Side-chain swaps in a nanobody against a colicin-like immunity protein

The surface this nanobody covers is mostly helical, with a stretch of loop alongside. Leucine, valine, methionine and aromatic side chains form a greasy patch, and charged residues, many of them acidic, lie around it. The target is a self-protective colicin-like immunity protein from Nocardiopsaceae, possibly a single domain of it.

Target sequence: MSSAPVAPYVELCRQFVRGGMTASCFESLFLVMYKSEMRELESHYSDMAELFWAVDAYCPDPDIRDSSDLDEEQLRSAARGFVEAVQGEV

Starting nanobody: QVQLQESGGGLVQPGGSLRLSCAASGTIRRINTMGWYRQAPGKERELVASILKNIVTDYAESVEGRFTISRDNVKNTLYLQMNSLKPEDTAMYYCRDYRTGSWGQGTQVTVSS

A model of the two together, with the target as the first chain:
Amino acid sequence: MSSAPVAPYVELCRQFVRGGMTASCFESLFLVMYKSEMRELESHYSDMAELFWAVDAYCPDPDIRDSSDLDEEQLRSAARGFVEAVQGEV
Amino acid sequence: QVQLQESGGGLVQPGGSLRLSCAASGTIRRINTMGWYRQAPGKERELVASILKNIVTDYAESVEGRFTISRDNVKNTLYLQMNSLKPEDTAMYYCRDYRTGSWGQGTQVTVSS
Repeated sequence: MSSAPVAPYVELCRQFVRGGMTASCFESLFLVMYKSEMRELESHYSDMAELFWAVDAYCPDPDIRDSSDLDEEQLRSAARGFVEAVQGEV
Repeated sequence: QVQLQESGGGLVQPGGSLRLSCAASGTIRRINTMGWYRQAPGKERELVASILKNIVTDYAESVEGRFTISRDNVKNTLYLQMNSLKPEDTAMYYCRDYRTGSWGQGTQVTVSS
């Protein structure tokens, strides 16, 4: 059961979606976890890569955020979408 | 479309230092995630250092403590500060933009014994 390679990321996303951590904390923890997988981007699980690019686009400062960036709620929506995509729509 | 241009390579004695730059241009907005790779003759291209969103850095074991990756978001330029250089660091160095998968043309670093 716990052999799924995405399970730690699912739990991280659930904590963020529920408001159990700040967006800054979620961003930092995700990037630390993901960095070793970044070395082999071409072979990464596609849902994980999609979430990474959402984290990459997250910009908390509205004064420098542009139309291609995400705010906190858009990042939270991406995290929710990842959980749903990995676990299916049951 | 992104264009990457490396510079700062050259010939240096063991123990010396060099600073590589990678200027990004084209339809770039904010380049947050980039890396430096190197390729010595007869070897595969290998990761030297990467920076994820200016928050997380990662280094090859062989360069950790000697090399430092950094970014200037205003100039849209990636840097690699290389200290305590060794002959084993001799290679063509390339920068990569991870979002587009683009590579630069490379800059040669030669550390002569």

Numbering runs sequentially along each chain, without an antibody scheme. All the structures and binding effects here are computed, not measured. Each variant is built on the current lead, initially the starting nanobody, and compared with it.

The first variant is R30Q+Y98V. The binder's Arg30, in CDR1, forms a salt bridge with target Asp69, while Tyr98, in CDR3, rests against target Met38 and Trp53. Computed binding goes down sharply, and the model cannot place the variant reliably. Lost charge and reduced nonpolar cover could each contribute.

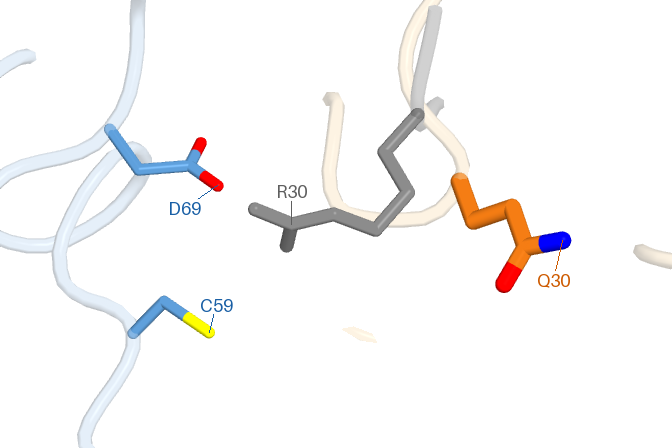
R30Q near target Cys59 and Asp69, with the old side chain gray, the new one orange and target residues blue. Only one of the repeated predictions is pictured each time, with dashes for its possible hydrogen bonds; some don't hold up in repeat predictions, and the text doesn't count them.

L52R+R99Y changes CDR2's Leu52, which lies against target Leu31, Lys35 and Phe52, and CDR3's Arg99, which touches target Trp53 and pairs with Asp56. The variant scores below the lead, with its position uncertain. It probably suffers from putting a charge in a greasy spot, removing one from a salt bridge, or both.

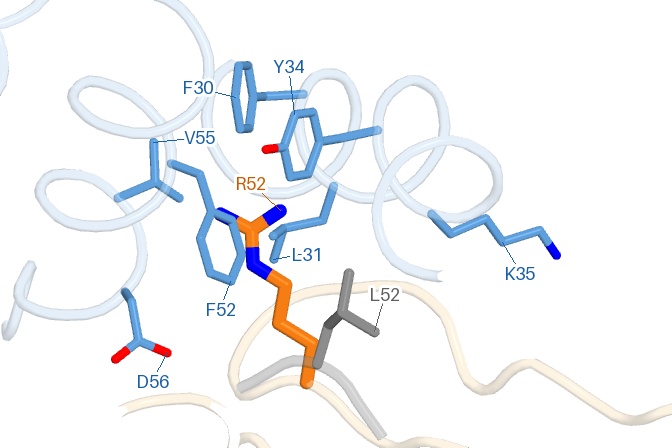
L52R overlaid on the lead's pose, with target Leu31, Lys35 and Phe52.

K53F+R99T pairs another swap of Arg99 with one in CDR2. There, Lys53 forms a salt bridge with target Glu27, leans on Leu31 and Asp56, and hydrogen-bonds to the backbone of Val55 and Tyr58. Predicted affinity is far lower, and no dependable pose emerges. Two positive charges vanish from an acidic area, and phenylalanine cannot supply lysine's hydrogen bonds.

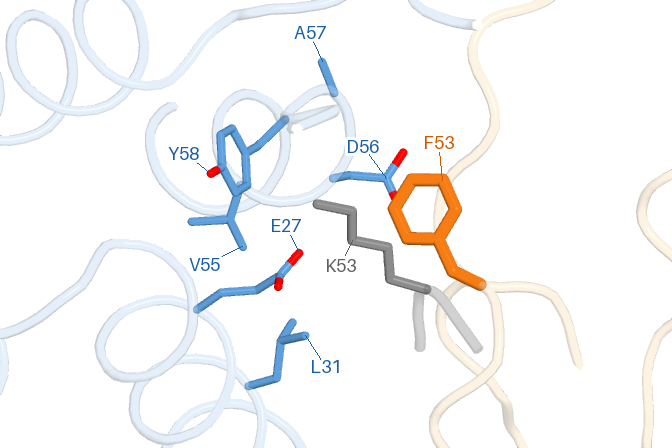
K53F overlaid on the lead's pose, with target Glu27, Leu31, Val55, Asp56 and Tyr58.

T33R alters a single CDR1 residue, a threonine that touches target Phe52 and hydrogen-bonds to Asp56. The calculation strongly disfavors it and leaves the binding mode unresolved. Arginine might seem a natural partner for aspartate, but it is probably too large for this site.

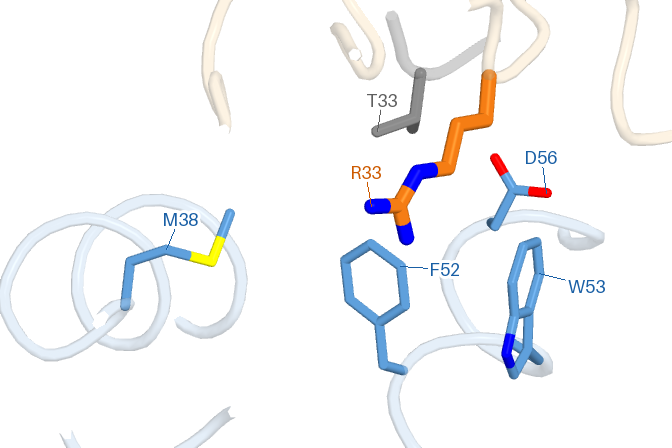
T33R with target Met38, Phe52, Trp53 and Asp56.

R30S+V56M replaces the arginine paired with target Asp69 and CDR2's Val56, which sits against target Leu31, Val32 and Lys35. Computed binding drops steeply, with no trustworthy structure. Serine cannot keep the salt bridge and methionine may crowd the helix, though their effects cannot be separated.

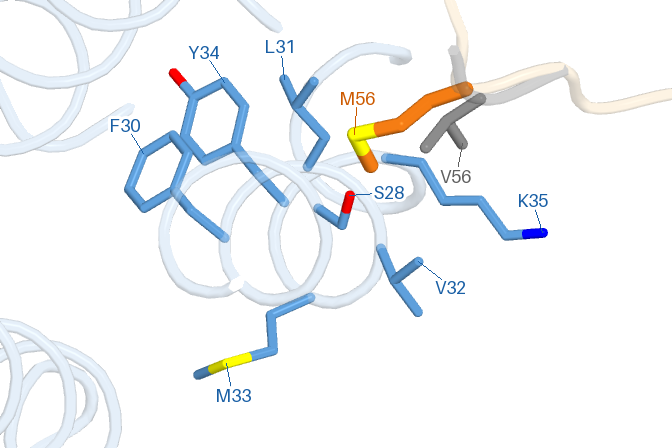
V56M overlaid on the lead's pose, with target Leu31, Val32 and Lys35.

T33I+Y98V changes the binder's contacts with target Phe52 and Asp56, and with Met38 and Trp53. It scores far below the lead and cannot be placed with confidence. Isoleucine adds bulk and lacks threonine's hydroxyl, while valine may be too short to stand in for tyrosine.

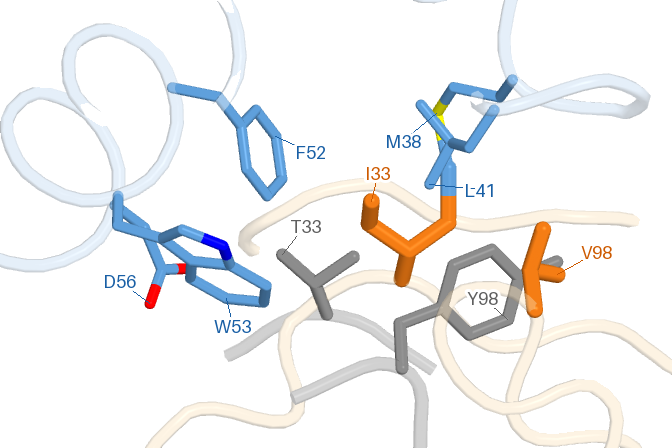
T33I+Y98V with target Met38, Phe52, Trp53 and Asp56.

R99Y now appears alone, replacing the arginine beside target Trp53 and Asp56. It is predicted to diminish binding, and the pose is again uncertain. This swap is therefore enough to cause a loss without L52R. An aromatic ring could lie against tryptophan, but that apparently does not make up for the salt bridge.

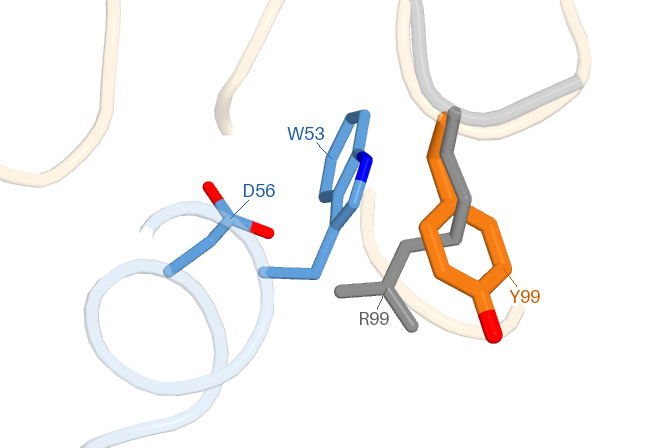
R99Y overlaid on the lead's pose, with target Trp53 and Asp56.

K53M+T57A swaps the lysine that reaches target Glu27 and the nearby backbone, plus a CDR2 threonine that only grazes target Lys35. Predicted affinity is much lower, with no settled pose. Methionine mimics lysine's long stem but lacks its charged tip, making K53M the likelier cause, though it is not tested alone.

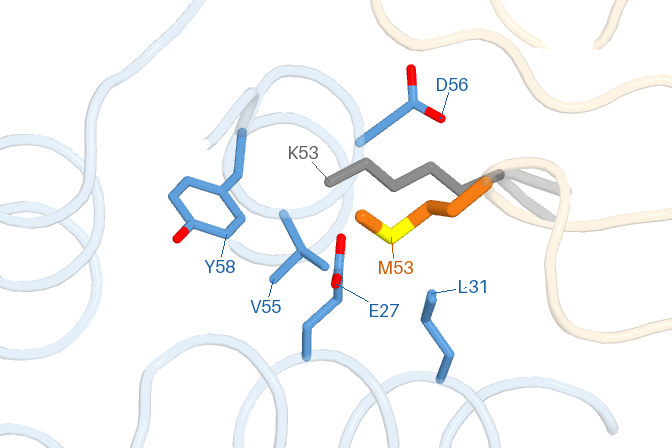
K53M overlaid on the lead's pose, with target Glu27, Leu31, Val55, Asp56 and Tyr58.

In R29K+L52D, the outgoing residues are CDR1's Arg29, which hydrogen-bonds to target Ser68, and the leucine against target Leu31, Lys35 and Phe52. The pair is disfavored by the calculation, and its contacts cannot be read reliably. Both variants with a charge at binder position 52 lose ground, which suggests a nonpolar preference, although each carries a second swap.

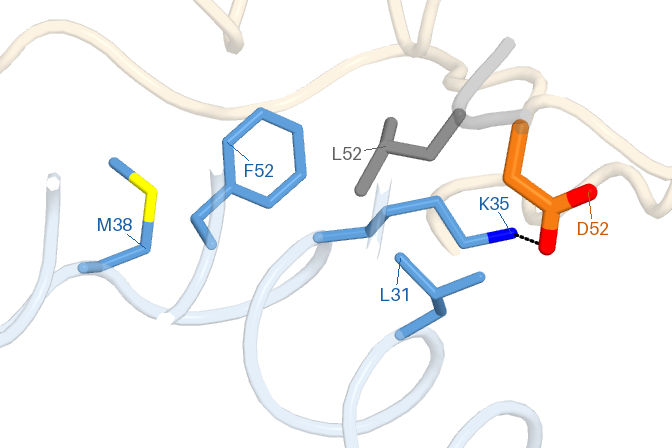
L52D with target Leu31, Lys35, Met38 and Phe52.

T33L puts leucine in place of the threonine next to target Phe52 and Asp56. Computed binding goes down a long way, and the model finds no convincing placement. A greasy neighbor for phenylalanine seems not to justify the extra bulk and the missing hydroxyl.

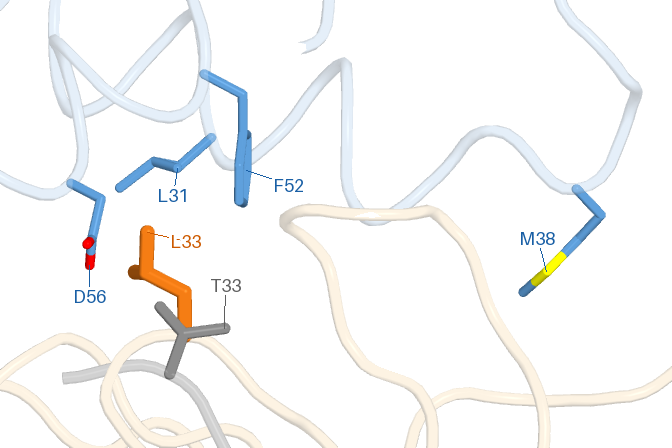
T33L with target Leu31, Met38, Phe52 and Asp56.

I55F replaces a CDR2 isoleucine that contacts target Glu27 and Leu31. It scores below the lead, with an unclear pose. Both side chains are hydrophobic, so shape is the likely issue: a broad, rigid ring may fit poorly against this helix.

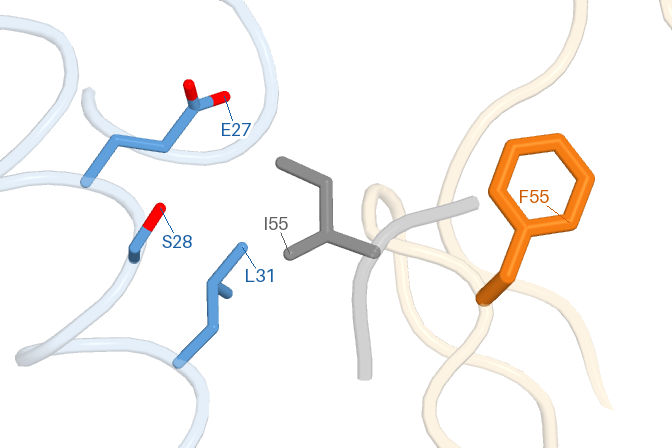
I55F with target Glu27, Ser28 and Leu31.

N32Q+Y98I changes CDR1's Asn32, which hydrogen-bonds to the backbone of target Asp56, and the tyrosine against target Met38 and Trp53. Predicted affinity is about the same, so the lead stays. Gln32 keeps the hydrogen bond and also rests against Asp56, while Ile98 keeps the tyrosine's partners. Binder Thr33 gains contact with Trp53, but Leu52 loses Leu31, and Ile55 loses both Glu27 and Leu31. Gains and losses may cancel, and a ring at position 98 appears dispensable in this combination.

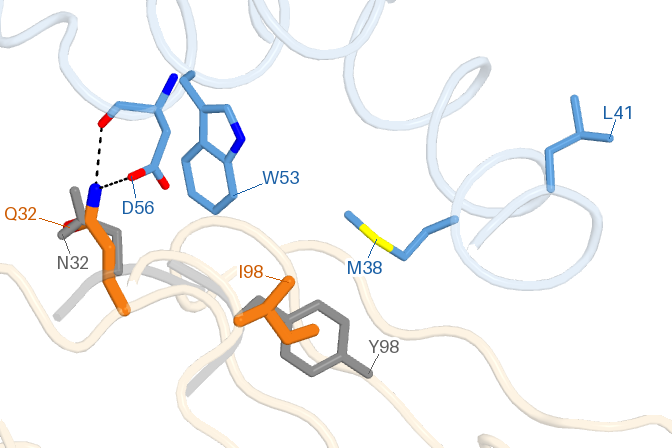
N32Q+Y98I with target Met38, Leu41, Trp53 and Asp56.

V56A+Y59F trims two CDR2 residues, the valine against target Leu31, Val32 and Lys35, and a tyrosine that just brushes target Arg39. Computed binding goes up, and this becomes the current lead. Ala56 keeps the valine's partners, and Phe59 hydrogen-bonds to Arg39 through its backbone. Binder Arg30 now touches target Cys59 and Ile55 touches Ser28, while Lys53 loses its packing against Glu27. A smaller residue at 56 may let the loop settle closer, consistent with the loss in the methionine variant, but neither swap can take sole credit.

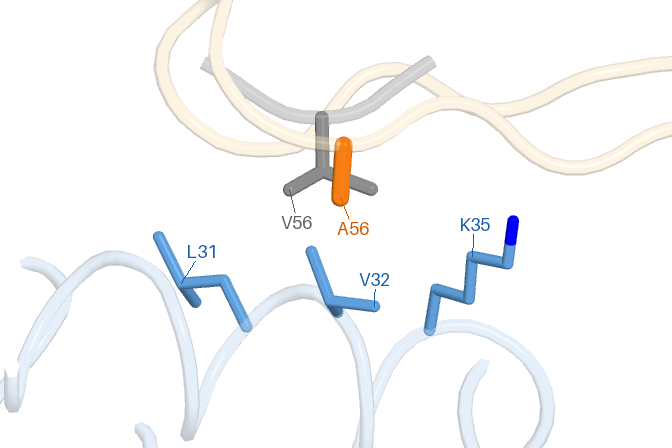
V56A with target Leu31, Val32 and Lys35.

T33Q, made on this new lead, offers a polar replacement for the threonine by target Phe52 and Asp56. It is heavily disfavored by the calculation, with no reliable pose. Glutamine can form hydrogen bonds, so its length is the more plausible problem.

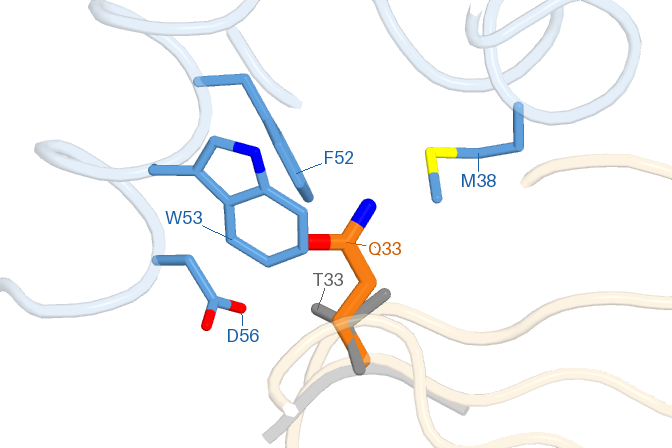
T33Q overlaid on the lead's pose, with target Met38, Phe52, Trp53 and Asp56.

N54D+D58A moves a negative charge within CDR2. Asn54 has no lasting target contact, whereas Asp58 touches target Lys35 and forms a salt bridge with Arg39. The pair is predicted to boost binding and is carried forward. Asp54 still has no steady partner, and Ala58 lies against Lys35 and Met38. Binder Arg30 gains packing against Asp69, Lys53 regains it against Glu27, and Thr33 adds a backbone hydrogen bond to Asp56. Meanwhile Asn32 loses its hydrogen bond, Leu52 loses target Phe52, and Ala56 loses Leu31. These mixed changes do not clearly explain the gain, but the Arg39 salt bridge is evidently expendable here.

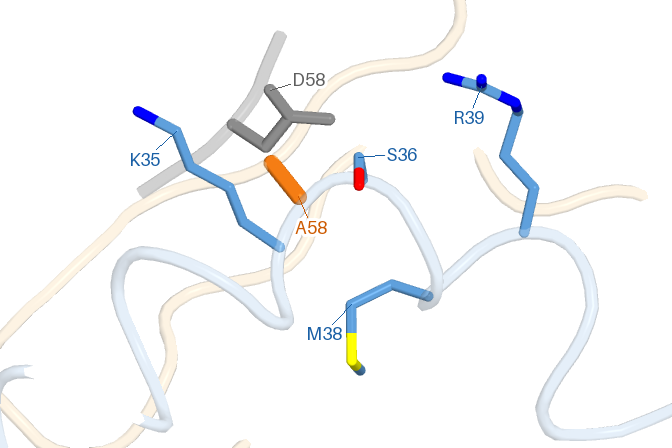
D58A with target Lys35, Ser36, Met38 and Arg39.

T33S removes a methyl group from the threonine, which now touches target Phe52 and bonds to Asp56 through both side chain and backbone. Predicted affinity is higher, making this the current lead. Ser33 keeps only the side-chain hydrogen bond. Binder Asn32 recovers its bond to the Asp56 backbone, and framework Tyr37 now bonds to the backbone of target Met38 and touches Leu41. Arg30 gives up packing against Cys59 and Asp69, and Ala58 against Met38. Since every larger residue tried at 33 comes with a loss, the site is probably cramped, and serine may let the binder seat itself better while keeping the hydroxyl.

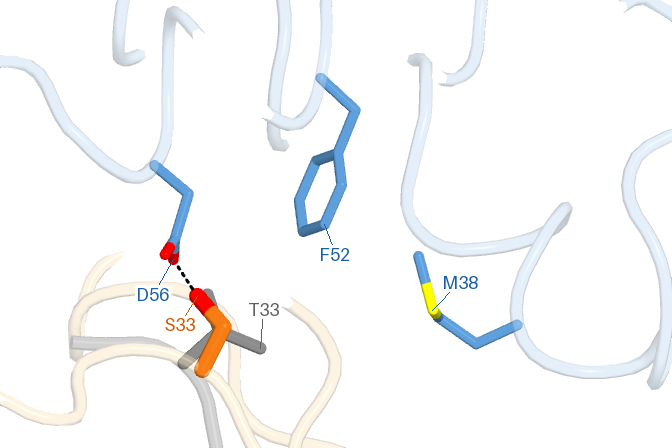
T33S with target Met38, Phe52 and Asp56.

A58Q+R99I replaces the alanine against target Lys35 and the arginine that now touches target Trp53 and Ala57 while pairing with Asp56. It scores far below the lead, and its placement is doubtful. Losing Arg99 again is the likely cause, though the larger glutamine may add to the cost.

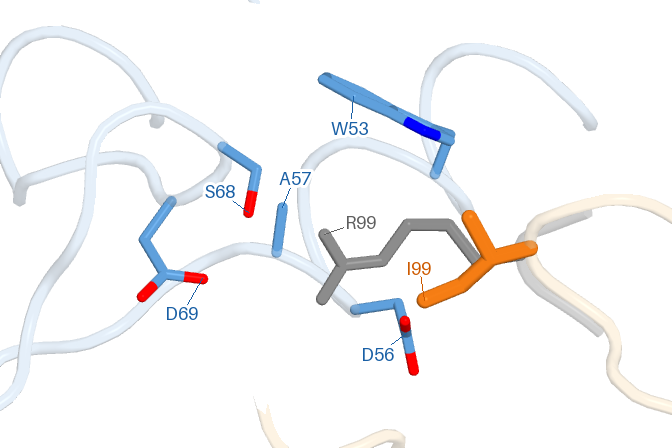
R99I overlaid on the lead's pose, with target Trp53, Asp56 and Ala57.

R30E+Y98N changes Arg30, now bonded to the backbone of target Ile64 as well as paired with Asp69, and Tyr98, now against target Met38 and Phe52. Computed binding falls sharply, without a credible pose. Glutamate would be expected to repel Asp69, and asparagine is a poor match for nonpolar neighbors.

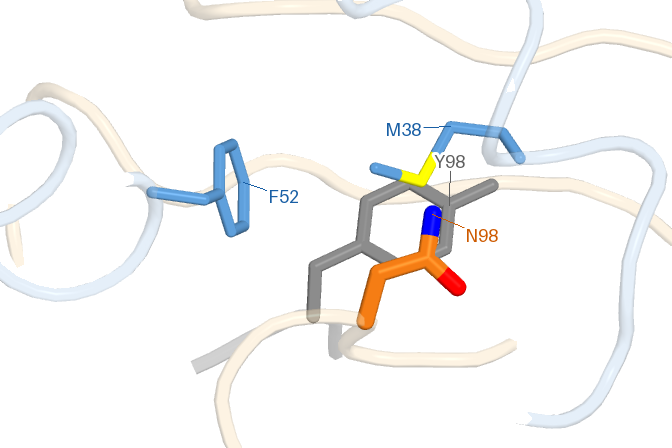
Y98N overlaid on the lead's pose, with target Met38 and Phe52.

The best design overall is T33S+N54D+V56A+D58A+Y59F. Its predicted affinity is far higher than the starting nanobody's, and its interface is modelled with confidence.

Final nanobody: QVQLQESGGGLVQPGGSLRLSCAASGTIRRINSMGWYRQAPGKERELVASILKDIATAFAESVEGRFTISRDNVKNTLYLQMNSLKPEDTAMYYCRDYRTGSWGQGTQVTVSS

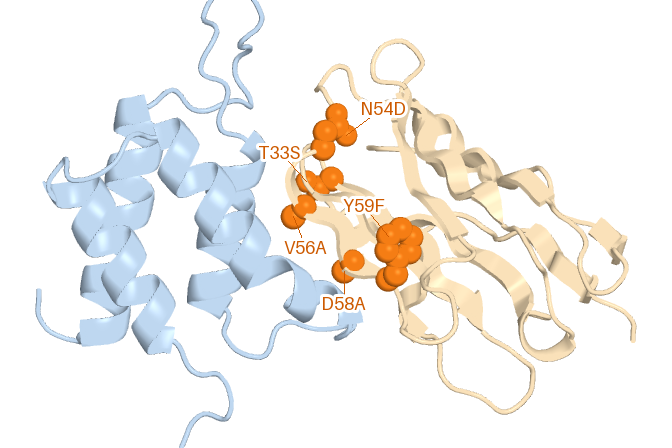
The final complex, with the target pale blue, the binder pale orange and side chains that differ from the start as orange spheres.

On this target, the predictions favor positive binder residues facing the acidic ones: Arg30 at Asp69, Lys53 at Glu27 and Arg99 at Asp56. Every variant that removes one scores lower, although only Arg99 is tested alone. The greasy patch of target Leu31, Met38 and Phe52 appears to suit Leu52, Ile55 and a sizeable nonpolar side chain at 98, with framework Tyr37, Leu47 and Trp103 extending the cover across target Met38, Arg39 and Leu41.

Close to the helices, the predictions favor small side chains: serine at binder position 33, keeping its hydrogen bond to target Asp56, and, on the weaker evidence of paired swaps, alanine at 56 and 58. They argue against anything larger than threonine at 33 and against phenylalanine at 55, and more tentatively against a charge at 52 or a short side chain at 98.